A small acidic protein poses an awkward chemical problem for a binder. Its nonpolar side chains lie among aspartates and glutamates, and covering the former risks stripping water from the latter. The target here is such a protein, a carrier domain-containing protein from Actinomycetes, possibly represented by just one of its domains.

Target sequence: MSTRTPEEIRESLLTLLGGIKRRDVRAALDDDDNFMRALHLDSLDAVELTVQLGAEFGFEFGTEDEDLDALQSLSALTALVAKRAAA

The binder is a nanobody, whose three variable loops, CDR1, CDR2 and CDR3, rest on a conserved framework.

Starting sequence: QVQLVESGGGPVEAGGSLRLSCAASGRLDFADALAWFRQAPGKEREFLSVLVGFGIATSIADSVKGRFTMSRDPAKITVYLQMNGLKPEDTAVYYCAASPKYSRRLLKNPDFYSDWGQGTQVTVSS

The two are predicted to dock like this:
Amino acid sequence: MSTRTPEEIRESLLTLLGGIKRRDVRAALDDDDNFMRALHLDSLDAVELTVQLGAEFGFEFGTEDEDLDALQSLSALTALVAKRAAA
Amino acid sequence: QVQLVESGGGPVEAGGSLRLSCAASGRLDFADALAWFRQAPGKEREFLSVLVGFGIATSIADSVKGRFTMSRDPAKITVYLQMNGLKPEDTAVYYCAASPKYSRRLLKNPDFYSDWGQGTQVTVSS
Repeated sequence: MSTRTPEEIRESLLTLLGGIKRRDVRAALDDDDNFMRALHLDSLDAVELTVQLGAEFGFEFGTEDEDLDALQSLSALTALVAKRAAA
Repeated sequence: QVQLVESGGGPVEAGGSLRLSCAASGRLDFADALAWFRQAPGKEREFLSVLVGFGIATSIADSVKGRFTMSRDPAKITVYLQMNGLKPEDTAVYYCAASPKYSRRLLKNPDFYSDWGQGTQVTVSS
């Protein structure tokens, strides 16, 4: 029930992405980067990301424009996760 | 560059359903966005839906939301447009398009897409 801050969510997302790529991704990734492209995520990584977002945050992608925004940058994904966790 | 081939169009009665397919070849793995557009006679191309992130995220145009669904076969480089509750005003040539770039603001603009299929005709009779 405790609400995570956006910074706590961001740090958890970085840890999650690092688990997917099996390395620390912090040096390779800025908040405004398209993290899918910057980390060279493939289709299997994309599936793992959705699984891990569900497990960690109860988060699911929908079919709205803001879901597209979430794939543009770590900051956008953080914001969307925070928004849907508060709902 | 990717090569795109649409299929699944044809005549259908009002209220009916069709599933369009867009088969991709070449380097689809580098396409950041895959989209469906349509062009009715005498009209400009209209955005219908886009799929990004290997299918993680999609967006559907409000004009067809609730009737059309975009999806992908995870085992193949194929995207689909499921069209239900078809109306005569859905009569158009339907196009699949791809872009190697990812620009949230431009995903609905036909000029953003560099690769287009030949189109498949959907004709809805009343």

Residues are numbered sequentially along each chain, not by an antibody convention. Every mutation is in the binder, and each variant is built from and compared with the running best, initially the starting design. All structures and effects on binding come from computational prediction, not from measurement.

## Variant 1: positions 32 and 104

Changing Asp32 to Asn in CDR1 and Arg104 to Lys in CDR3 is predicted to diminish binding. The first mutation removes a negative charge, while the second keeps a positive charge on a different group. Neither this variant nor the starting design can be placed reliably on the target, so contacts offer no explanation.

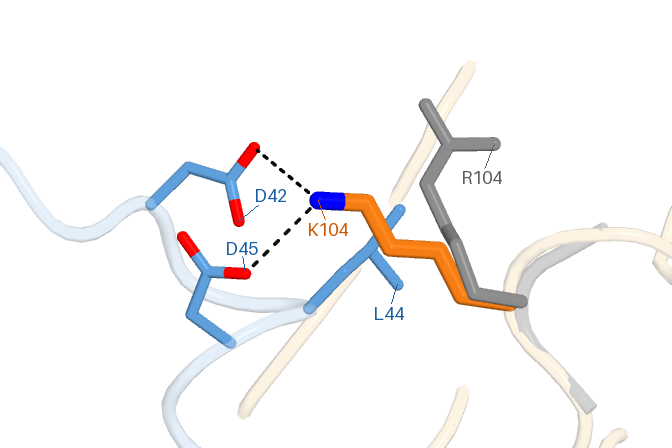
Arg104 to Lys near target Asp42, Leu44 and Asp45, with the old binder laid onto the new pose, the old side chain in gray, the new in orange and target residues in blue. Here and below, any dashes link polar atoms that lie close in one sampled model; the text goes by what most predictions agree on, which may be fewer bonds.

## Variant 2: positions 30 and 50

With Phe30 to Tyr in CDR1 and Val50 to Asp in CDR2, the design ranks lower. Both mutations add polarity, one as a hydroxyl and the other as a carboxylate. The binding geometry remains uncertain, and neither can be singled out as the cause.

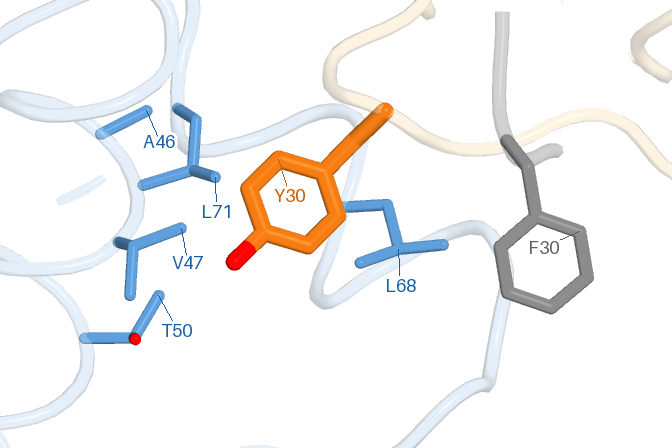
Phe30 to Tyr near target Ala46, Val47, Thr50, Leu68 and Leu71, with the old binder laid onto the new pose.

## Variant 3: positions 57 and 104

Ala57 to Lys in CDR2, combined with Arg104 to Lys, is predicted to be damaging. Again there is no dependable complex to interpret. Lys104 has now appeared in two lower-ranked variants, but never alone, so its own effect is unknown. The starting design remains the running best.

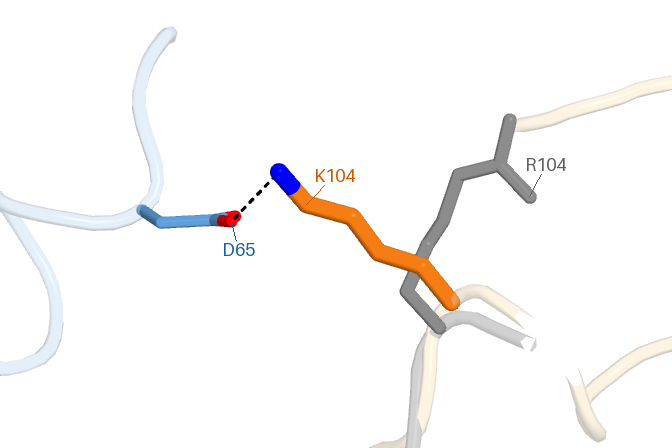
Arg104 to Lys near target Asp65, with the old binder superimposed on the new pose.

## Variant 4: positions 57 and 59

Two CDR2 mutations, Ala57 to Val and Ser59 to Leu, are together predicted to boost binding. A well-defined complex now emerges. Val57 nestles against target Phe61, Gly62, Asp67, Leu68 and Leu71, while Leu59 lies along target Thr63, Glu64, Asp65 and Leu68.

Both mutations add nonpolar surface, and both new side chains reach target Leu68. They plausibly give the loop enough hydrophobic contact to settle in one place, although their separate contributions are unknown. Both are carried forward in the new running best.

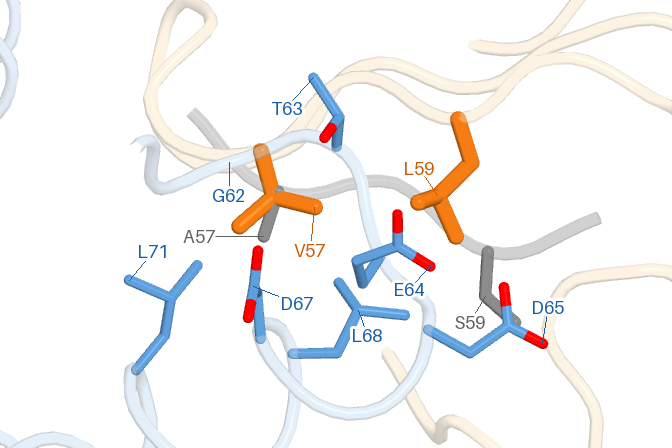
Ala57 to Val and Ser59 to Leu beside target Gly62 through Asp65, Asp67, Leu68 and Leu71.

## Variant 5: positions 29 and 58

The variant carrying Asp29 to Tyr in CDR1 and Thr58 to Asp in CDR2 ranks far lower. In the running best, Asp29 forms a salt bridge with target Arg37, and the backbone of Thr58 hydrogen-bonds to that of target Gly62. After the mutations, the binder has no reliable placement.

Tyrosine cannot keep the salt bridge. Aspartate could keep a backbone bond, but it brings negative charge toward an acidic stretch of the target. Either change might account for the decline.

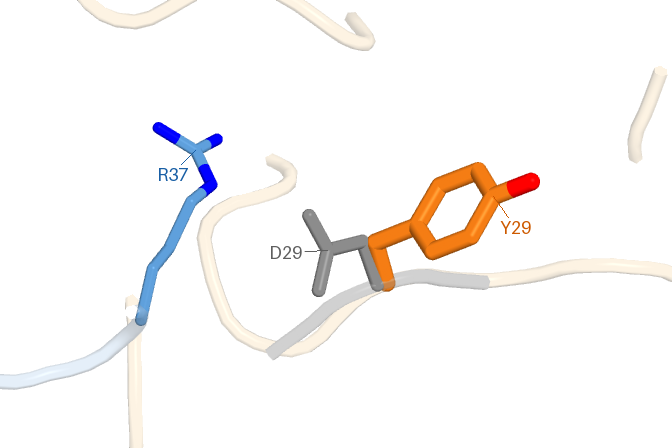
Asp29 to Tyr near target Arg37, with the variant laid onto the earlier design's pose.

## Variant 6: positions 52 and 57

Val52 to Ile and Val57 to Ile, both in CDR2, are predicted to diminish binding sharply. The two valines share target Leu68 and Leu71 as packing partners, and with the isoleucines the complex is no longer well defined. Each mutation adds only one carbon, which suggests that this part of the interface has little spare room. A chemically conservative change need not be conservative in shape.

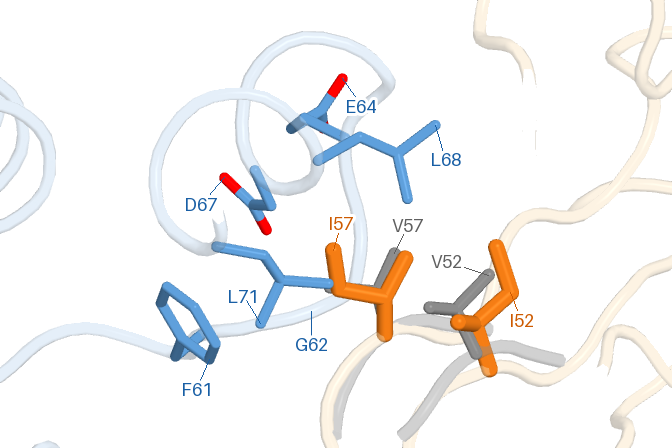
Val52 to Ile and Val57 to Ile with target residues including Phe61, Asp67, Leu68 and Leu71.

## Variant 7: position 107

Mutating Leu107 to Ile in CDR3 is predicted to be advantageous. The side chain rests against target Leu68 both before and after, so the contacts alone do not explain the gain. Moving the branch closer to the backbone may refine the fit or steady the loop. Ile107 joins Val57 and Leu59 in the running best.

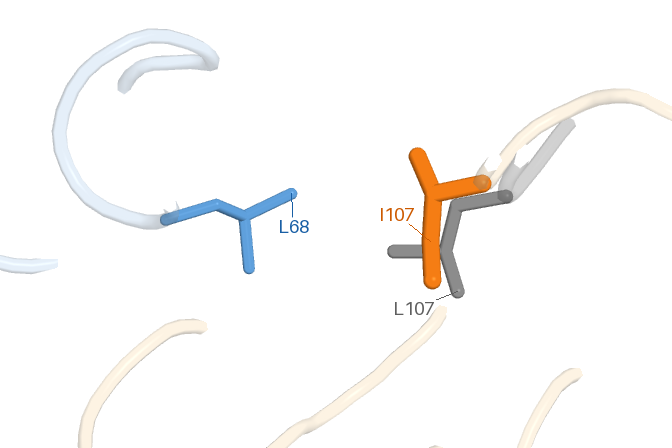
Leu107 to Ile beside target Leu68.

## Variant 8: positions 102 and 104

Changing Tyr102 to Pro and Arg104 to Gly in CDR3 gives a design that ranks lower. Tyr102 lies against target Met36, Leu68, Leu71 and Gln72. It also hydrogen-bonds to target Asn34 and the backbone of target Leu71, while its own backbone bonds to target Gln72. Arg104 runs along target Asp65, Glu66 and Asp69, forming a salt bridge with the last.

In the variant, Pro102 only grazes target Asn34, and Gly104 scarcely reaches target Leu68 and Gln72. The loss of aromatic packing, hydrogen bonds and charge pairing is the likely cause, though it cannot be apportioned between the mutations.

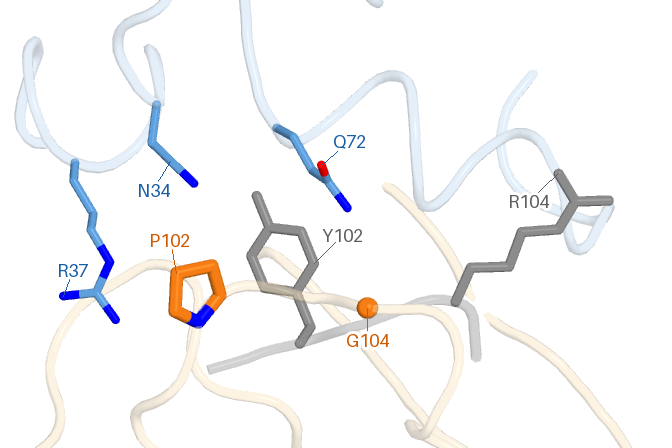
Tyr102 to Pro and Arg104 to Gly with target Asn34, Arg37 and Gln72, the old binder laid onto the new pose.

## Variant 9: position 54

Phe54 to Met in CDR2 is predicted to be tolerated, leaving the ranking essentially unchanged. Both side chains contact target Ser43, so a flexible thioether can apparently stand in for the aromatic ring in this setting. With no clear gain, the running best keeps Phe54.

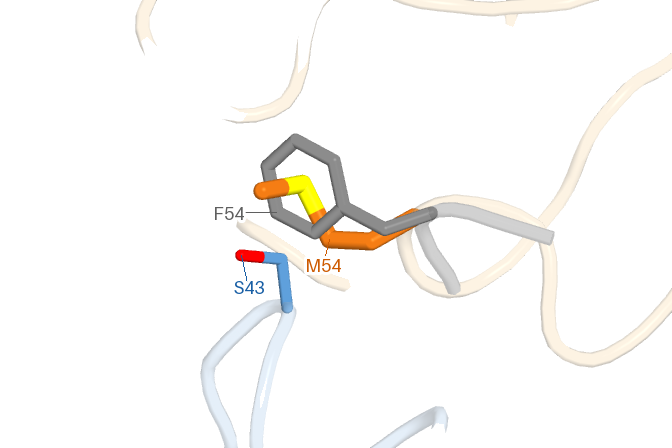
Phe54 to Met beside target Ser43.

## Variant 10: positions 29 and 30

In CDR1, Asp29 to Glu and Phe30 to Ala are predicted to boost binding greatly. Yet both positions give up contacts. The salt bridge from Asp29 to target Arg37 disappears, and Glu29 finds no lasting partner. Phe30 touches target Met36, Leu41, Asp42 and Ala46, whereas Ala30 keeps only Met36 and Leu41 of that group.

The gains appear elsewhere. Binder Phe54 now reaches target Ala46, and Arg72 in the binder framework hydrogen-bonds to target Ser43. One reading is that removing a bulky ring lets neighboring parts of the binder seat more closely, but the two mutations are not tested separately. Both pass into the running best.

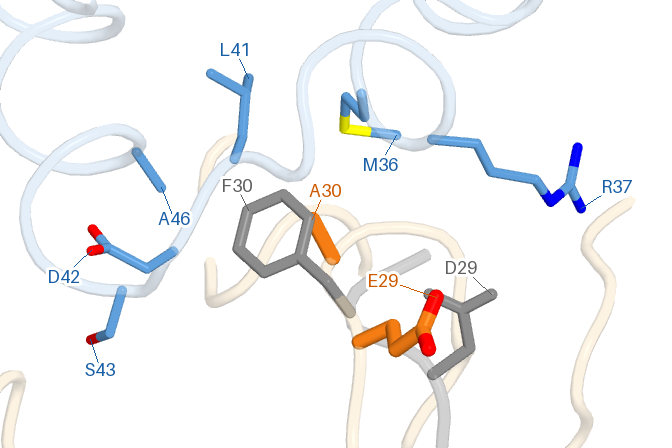
Asp29 to Glu and Phe30 to Ala with target Met36, Arg37, Leu41, Asp42, Ser43 and Ala46.

## Variant 11: position 57

The single mutation Val57 to Thr is predicted to be severely damaging. Threonine has nearly the shape of valine, with a hydroxyl in place of one methyl group. It stays in touch with target Phe61, Asp67 and Leu71 but loses target Gly62 and Leu68. Nearby, Thr58 loses its backbone bond to target Gly62, and Leu59 parts from target Thr63 and Asp65.

New contacts do not compensate: Ala30 and Tyr102 hydrogen-bond to the backbones of target Leu41 and Leu68, respectively, and Ala31 meets target Met36. A hydroxyl is probably costly to bury among these nonpolar side chains, and it appears to unsettle the adjoining stretch of CDR2.

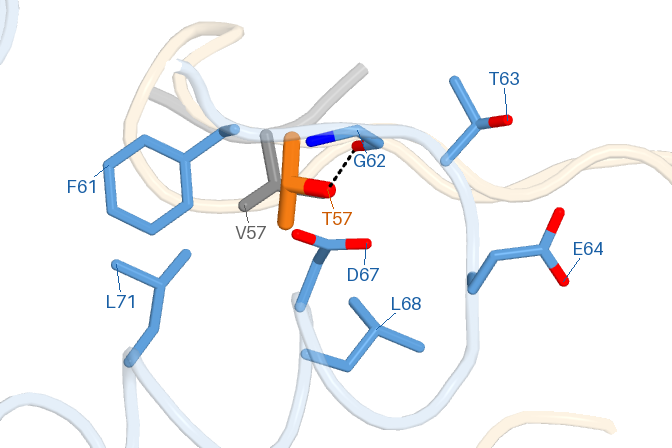
Val57 to Thr among target residues including Phe61, Gly62, Asp67, Leu68 and Leu71.

## Variant 12: positions 53 and 59

With Gly53 to Ser and Leu59 to Ser in CDR2, the design ranks far lower, and its position on the target becomes uncertain. Gly53 makes only glancing contact with target Met36 and Ala46, but adding a side chain could crowd or strain the loop. Serine at 59 undoes an earlier mutation and is probably too short to cover target Thr63, Glu64, Asp65 and Leu68 as leucine does. Either effect could be responsible.

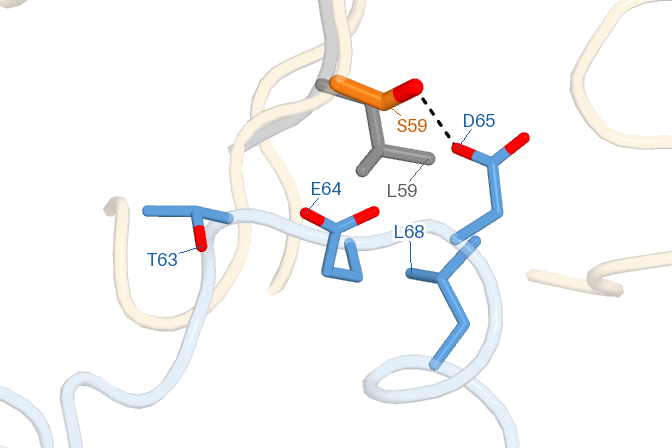
Leu59 to Ser beside target Thr63, Glu64, Asp65 and Leu68.

## Variant 13: position 100

Pro100 to Ile in CDR3 is predicted to diminish binding greatly. The backbone hydrogen bond to target Arg37 survives, and Tyr102 even gains one to the backbone of target Gln72, so the contacts leave the result unexplained. Because the proline ring restricts backbone rotation, its role may be to hold CDR3 in a suitable shape.

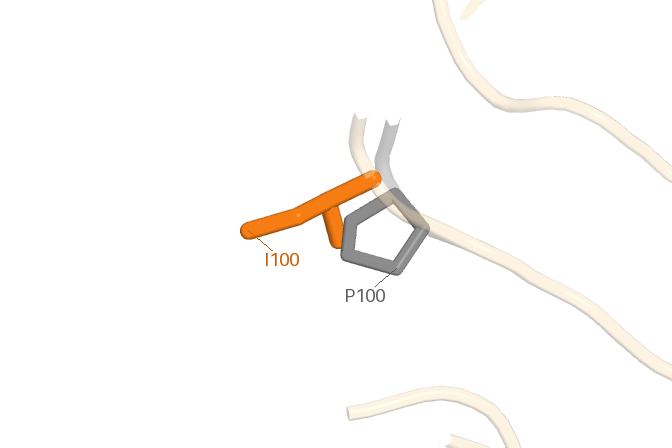
Pro100 to Ile, with no target residue near enough to be drawn.

## Variant 14: positions 52 and 107

Pairing Val52 to Thr with Ile107 to Val is predicted to be highly damaging. The binder adopts a different orientation. Whereas Val52 sits against target Leu68 and Leu71, Thr52 merely brushes target Asp33 and Ser75. Val107 loses the contact that isoleucine makes with target Leu68 and has no stable replacement. Making one side chain polar and shortening the other plausibly erodes the hydrophobic cluster around that leucine.

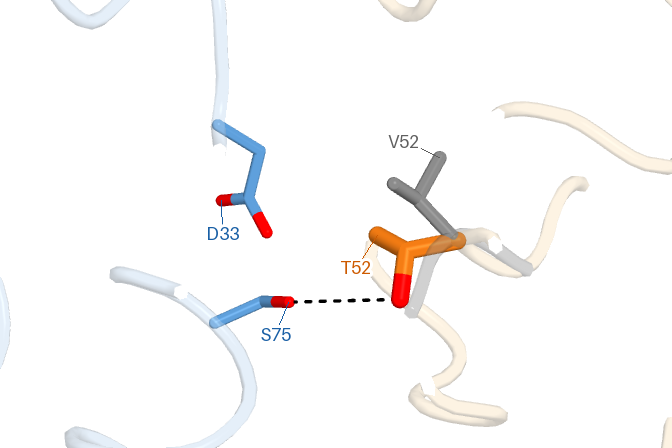
Val52 to Thr near target Asp33 and Ser75, with the old binder superimposed on the new pose.

## Variant 15: positions 57 and 59

A design with Val57 to Tyr and Leu59 to Glu ranks much lower. Tyr57 lies on target Asp65 and Leu68, no longer reaching target Phe61 or Leu71, and Glu59 keeps no consistent hold on the target. The hydrogen bonds from Thr58 to target Gly62 and from Arg72 to target Ser43 are lost, as is a salt bridge from Lys108 to target Asp65.

In exchange, Ala31 touches target Met36 and Asp32 forms a salt bridge with target Arg37. Tyrosine may be too large for the valine site, and glutamate may be repelled by target Glu64 and Asp65.

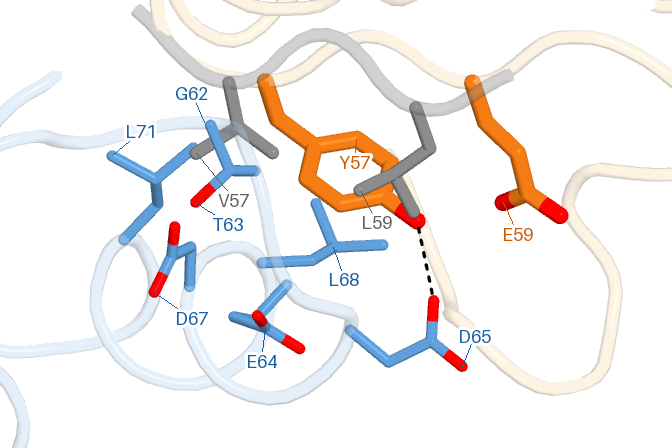
Val57 to Tyr and Leu59 to Glu beside target Gly62 through Asp65, Asp67, Leu68 and Leu71.

## Variant 16: position 54

Changing Phe54 to Gly is predicted to diminish binding steeply. In the running best the ring covers target Asp42, Ser43 and Ala46, while glycine retains only a faint contact with target Ser43. The effect spreads: Ala30 separates from target Met36 and Leu41, and Val57 from target Phe61.

Since methionine is tolerated in the earlier background, the requirement seems to be nonpolar bulk, not necessarily a ring. Glycine may also make the loop too flexible.

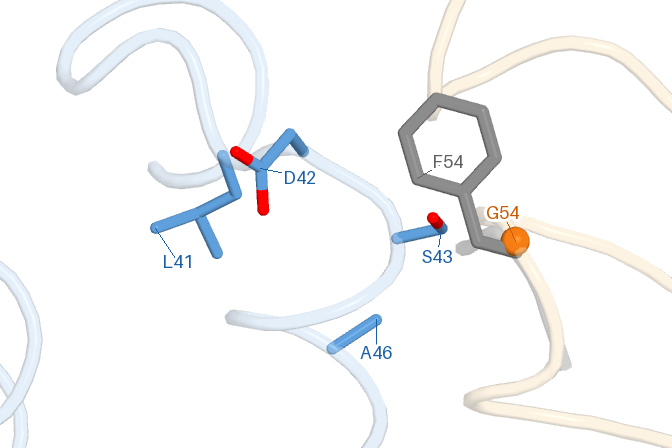
Phe54 to Gly with target Leu41, Asp42, Ser43 and Ala46.

## Variant 17: positions 53 and 57

Gly53 to Tyr together with Val57 to Leu ranks far below the running best. No trustworthy complex remains. One mutation puts a large ring where glycine just skims target Met36 and Ala46, and the other lengthens a side chain already lodged against target Phe61, Leu68 and Leu71. Crowding at either site is a reasonable inference.

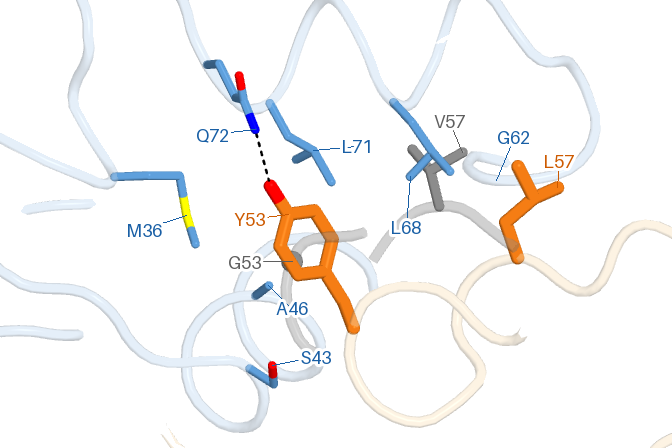
Gly53 to Tyr and Val57 to Leu with target residues including Met36, Ala46, Gly62, Leu68 and Leu71.

## Variant 18: positions 31 and 57

Ala31 to Tyr in CDR1 and Val57 to His are predicted to be very damaging. Ala31 ordinarily rests against target Arg37, and Val57 against the patch around target Phe61, but this variant cannot be positioned with confidence. Both replacements are larger, and histidine is also polar. The result fits a preference for a compact nonpolar residue at 57, although Tyr31 may contribute.

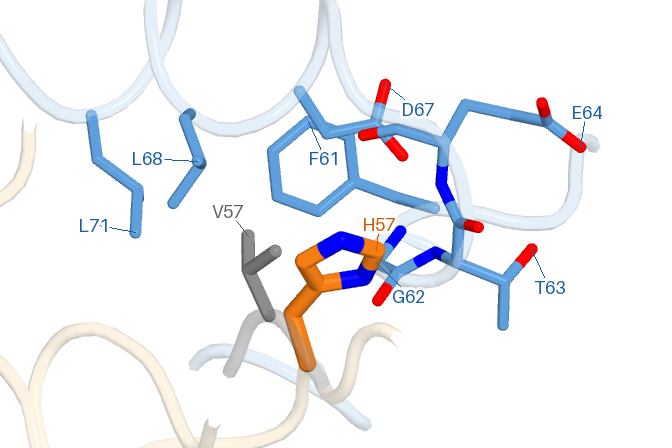
Val57 to His near target Phe61, Gly62, Asp67, Leu68 and Leu71, with the variant laid onto the earlier design's pose.

## What the target asks of a binder

The best design overall is variant 10, which ranks far higher than the start and has a confidently predicted interface. It carries Asp29 to Glu, Phe30 to Ala, Ala57 to Val, Ser59 to Leu and Leu107 to Ile.

Final sequence: QVQLVESGGGPVEAGGSLRLSCAASGRLEAADALAWFRQAPGKEREFLSVLVGFGIVTLIADSVKGRFTMSRDPAKITVYLQMNGLKPEDTAVYYCAASPKYSRRLIKNPDFYSDWGQGTQVTVSS

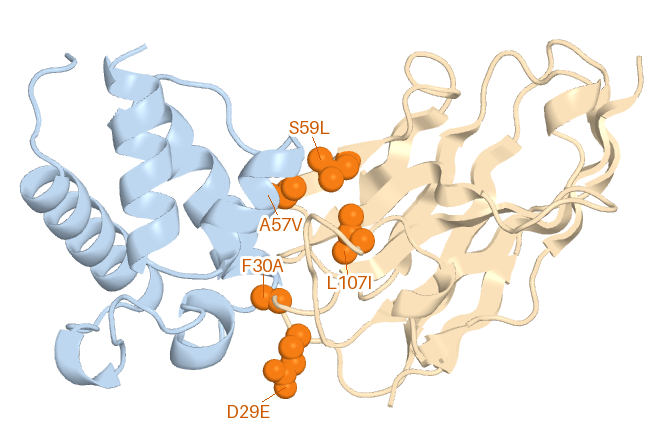
The final complex, with the target in pale blue, the binder in pale orange and side chains that differ from the start as orange spheres.

The predictions favor a closely fitted aliphatic core over target Phe61, Leu68 and Leu71, supplied by binder Val52, Ile56, Val57, Leu59 and Ile107. Single mutations support valine over threonine at 57 and isoleucine over leucine at 107. The evidence at 52 and 59 comes from paired mutations, and that for Ile56 from its modelled contacts alone.

Beside this core, the predictions favor a substantial nonpolar side chain at binder position 54, over target Ser43 and Ala46, and a small one at 30, tested alongside Glu29. Binder Tyr102 combines aromatic packing with hydrogen bonds, and proline is preferred to isoleucine at 100. Polar contacts complete the modelled interface: Arg104 and Lys108 pair with target Asp69 and Asp65, while framework Arg72 and the backbone of Pro74 bond to target Ser43.

The changes to avoid, on these predictions, are extra polarity or bulk at binder positions 52 and 57, enlargement of Gly53, acidic residues at 58 and 59, and removal of the large side chains at 54, 102 and 104. Most of these cautions rest on paired mutations. Taken together, they favor a binder that fills the nonpolar patch without overfilling it and meets the acidic border with positive charge.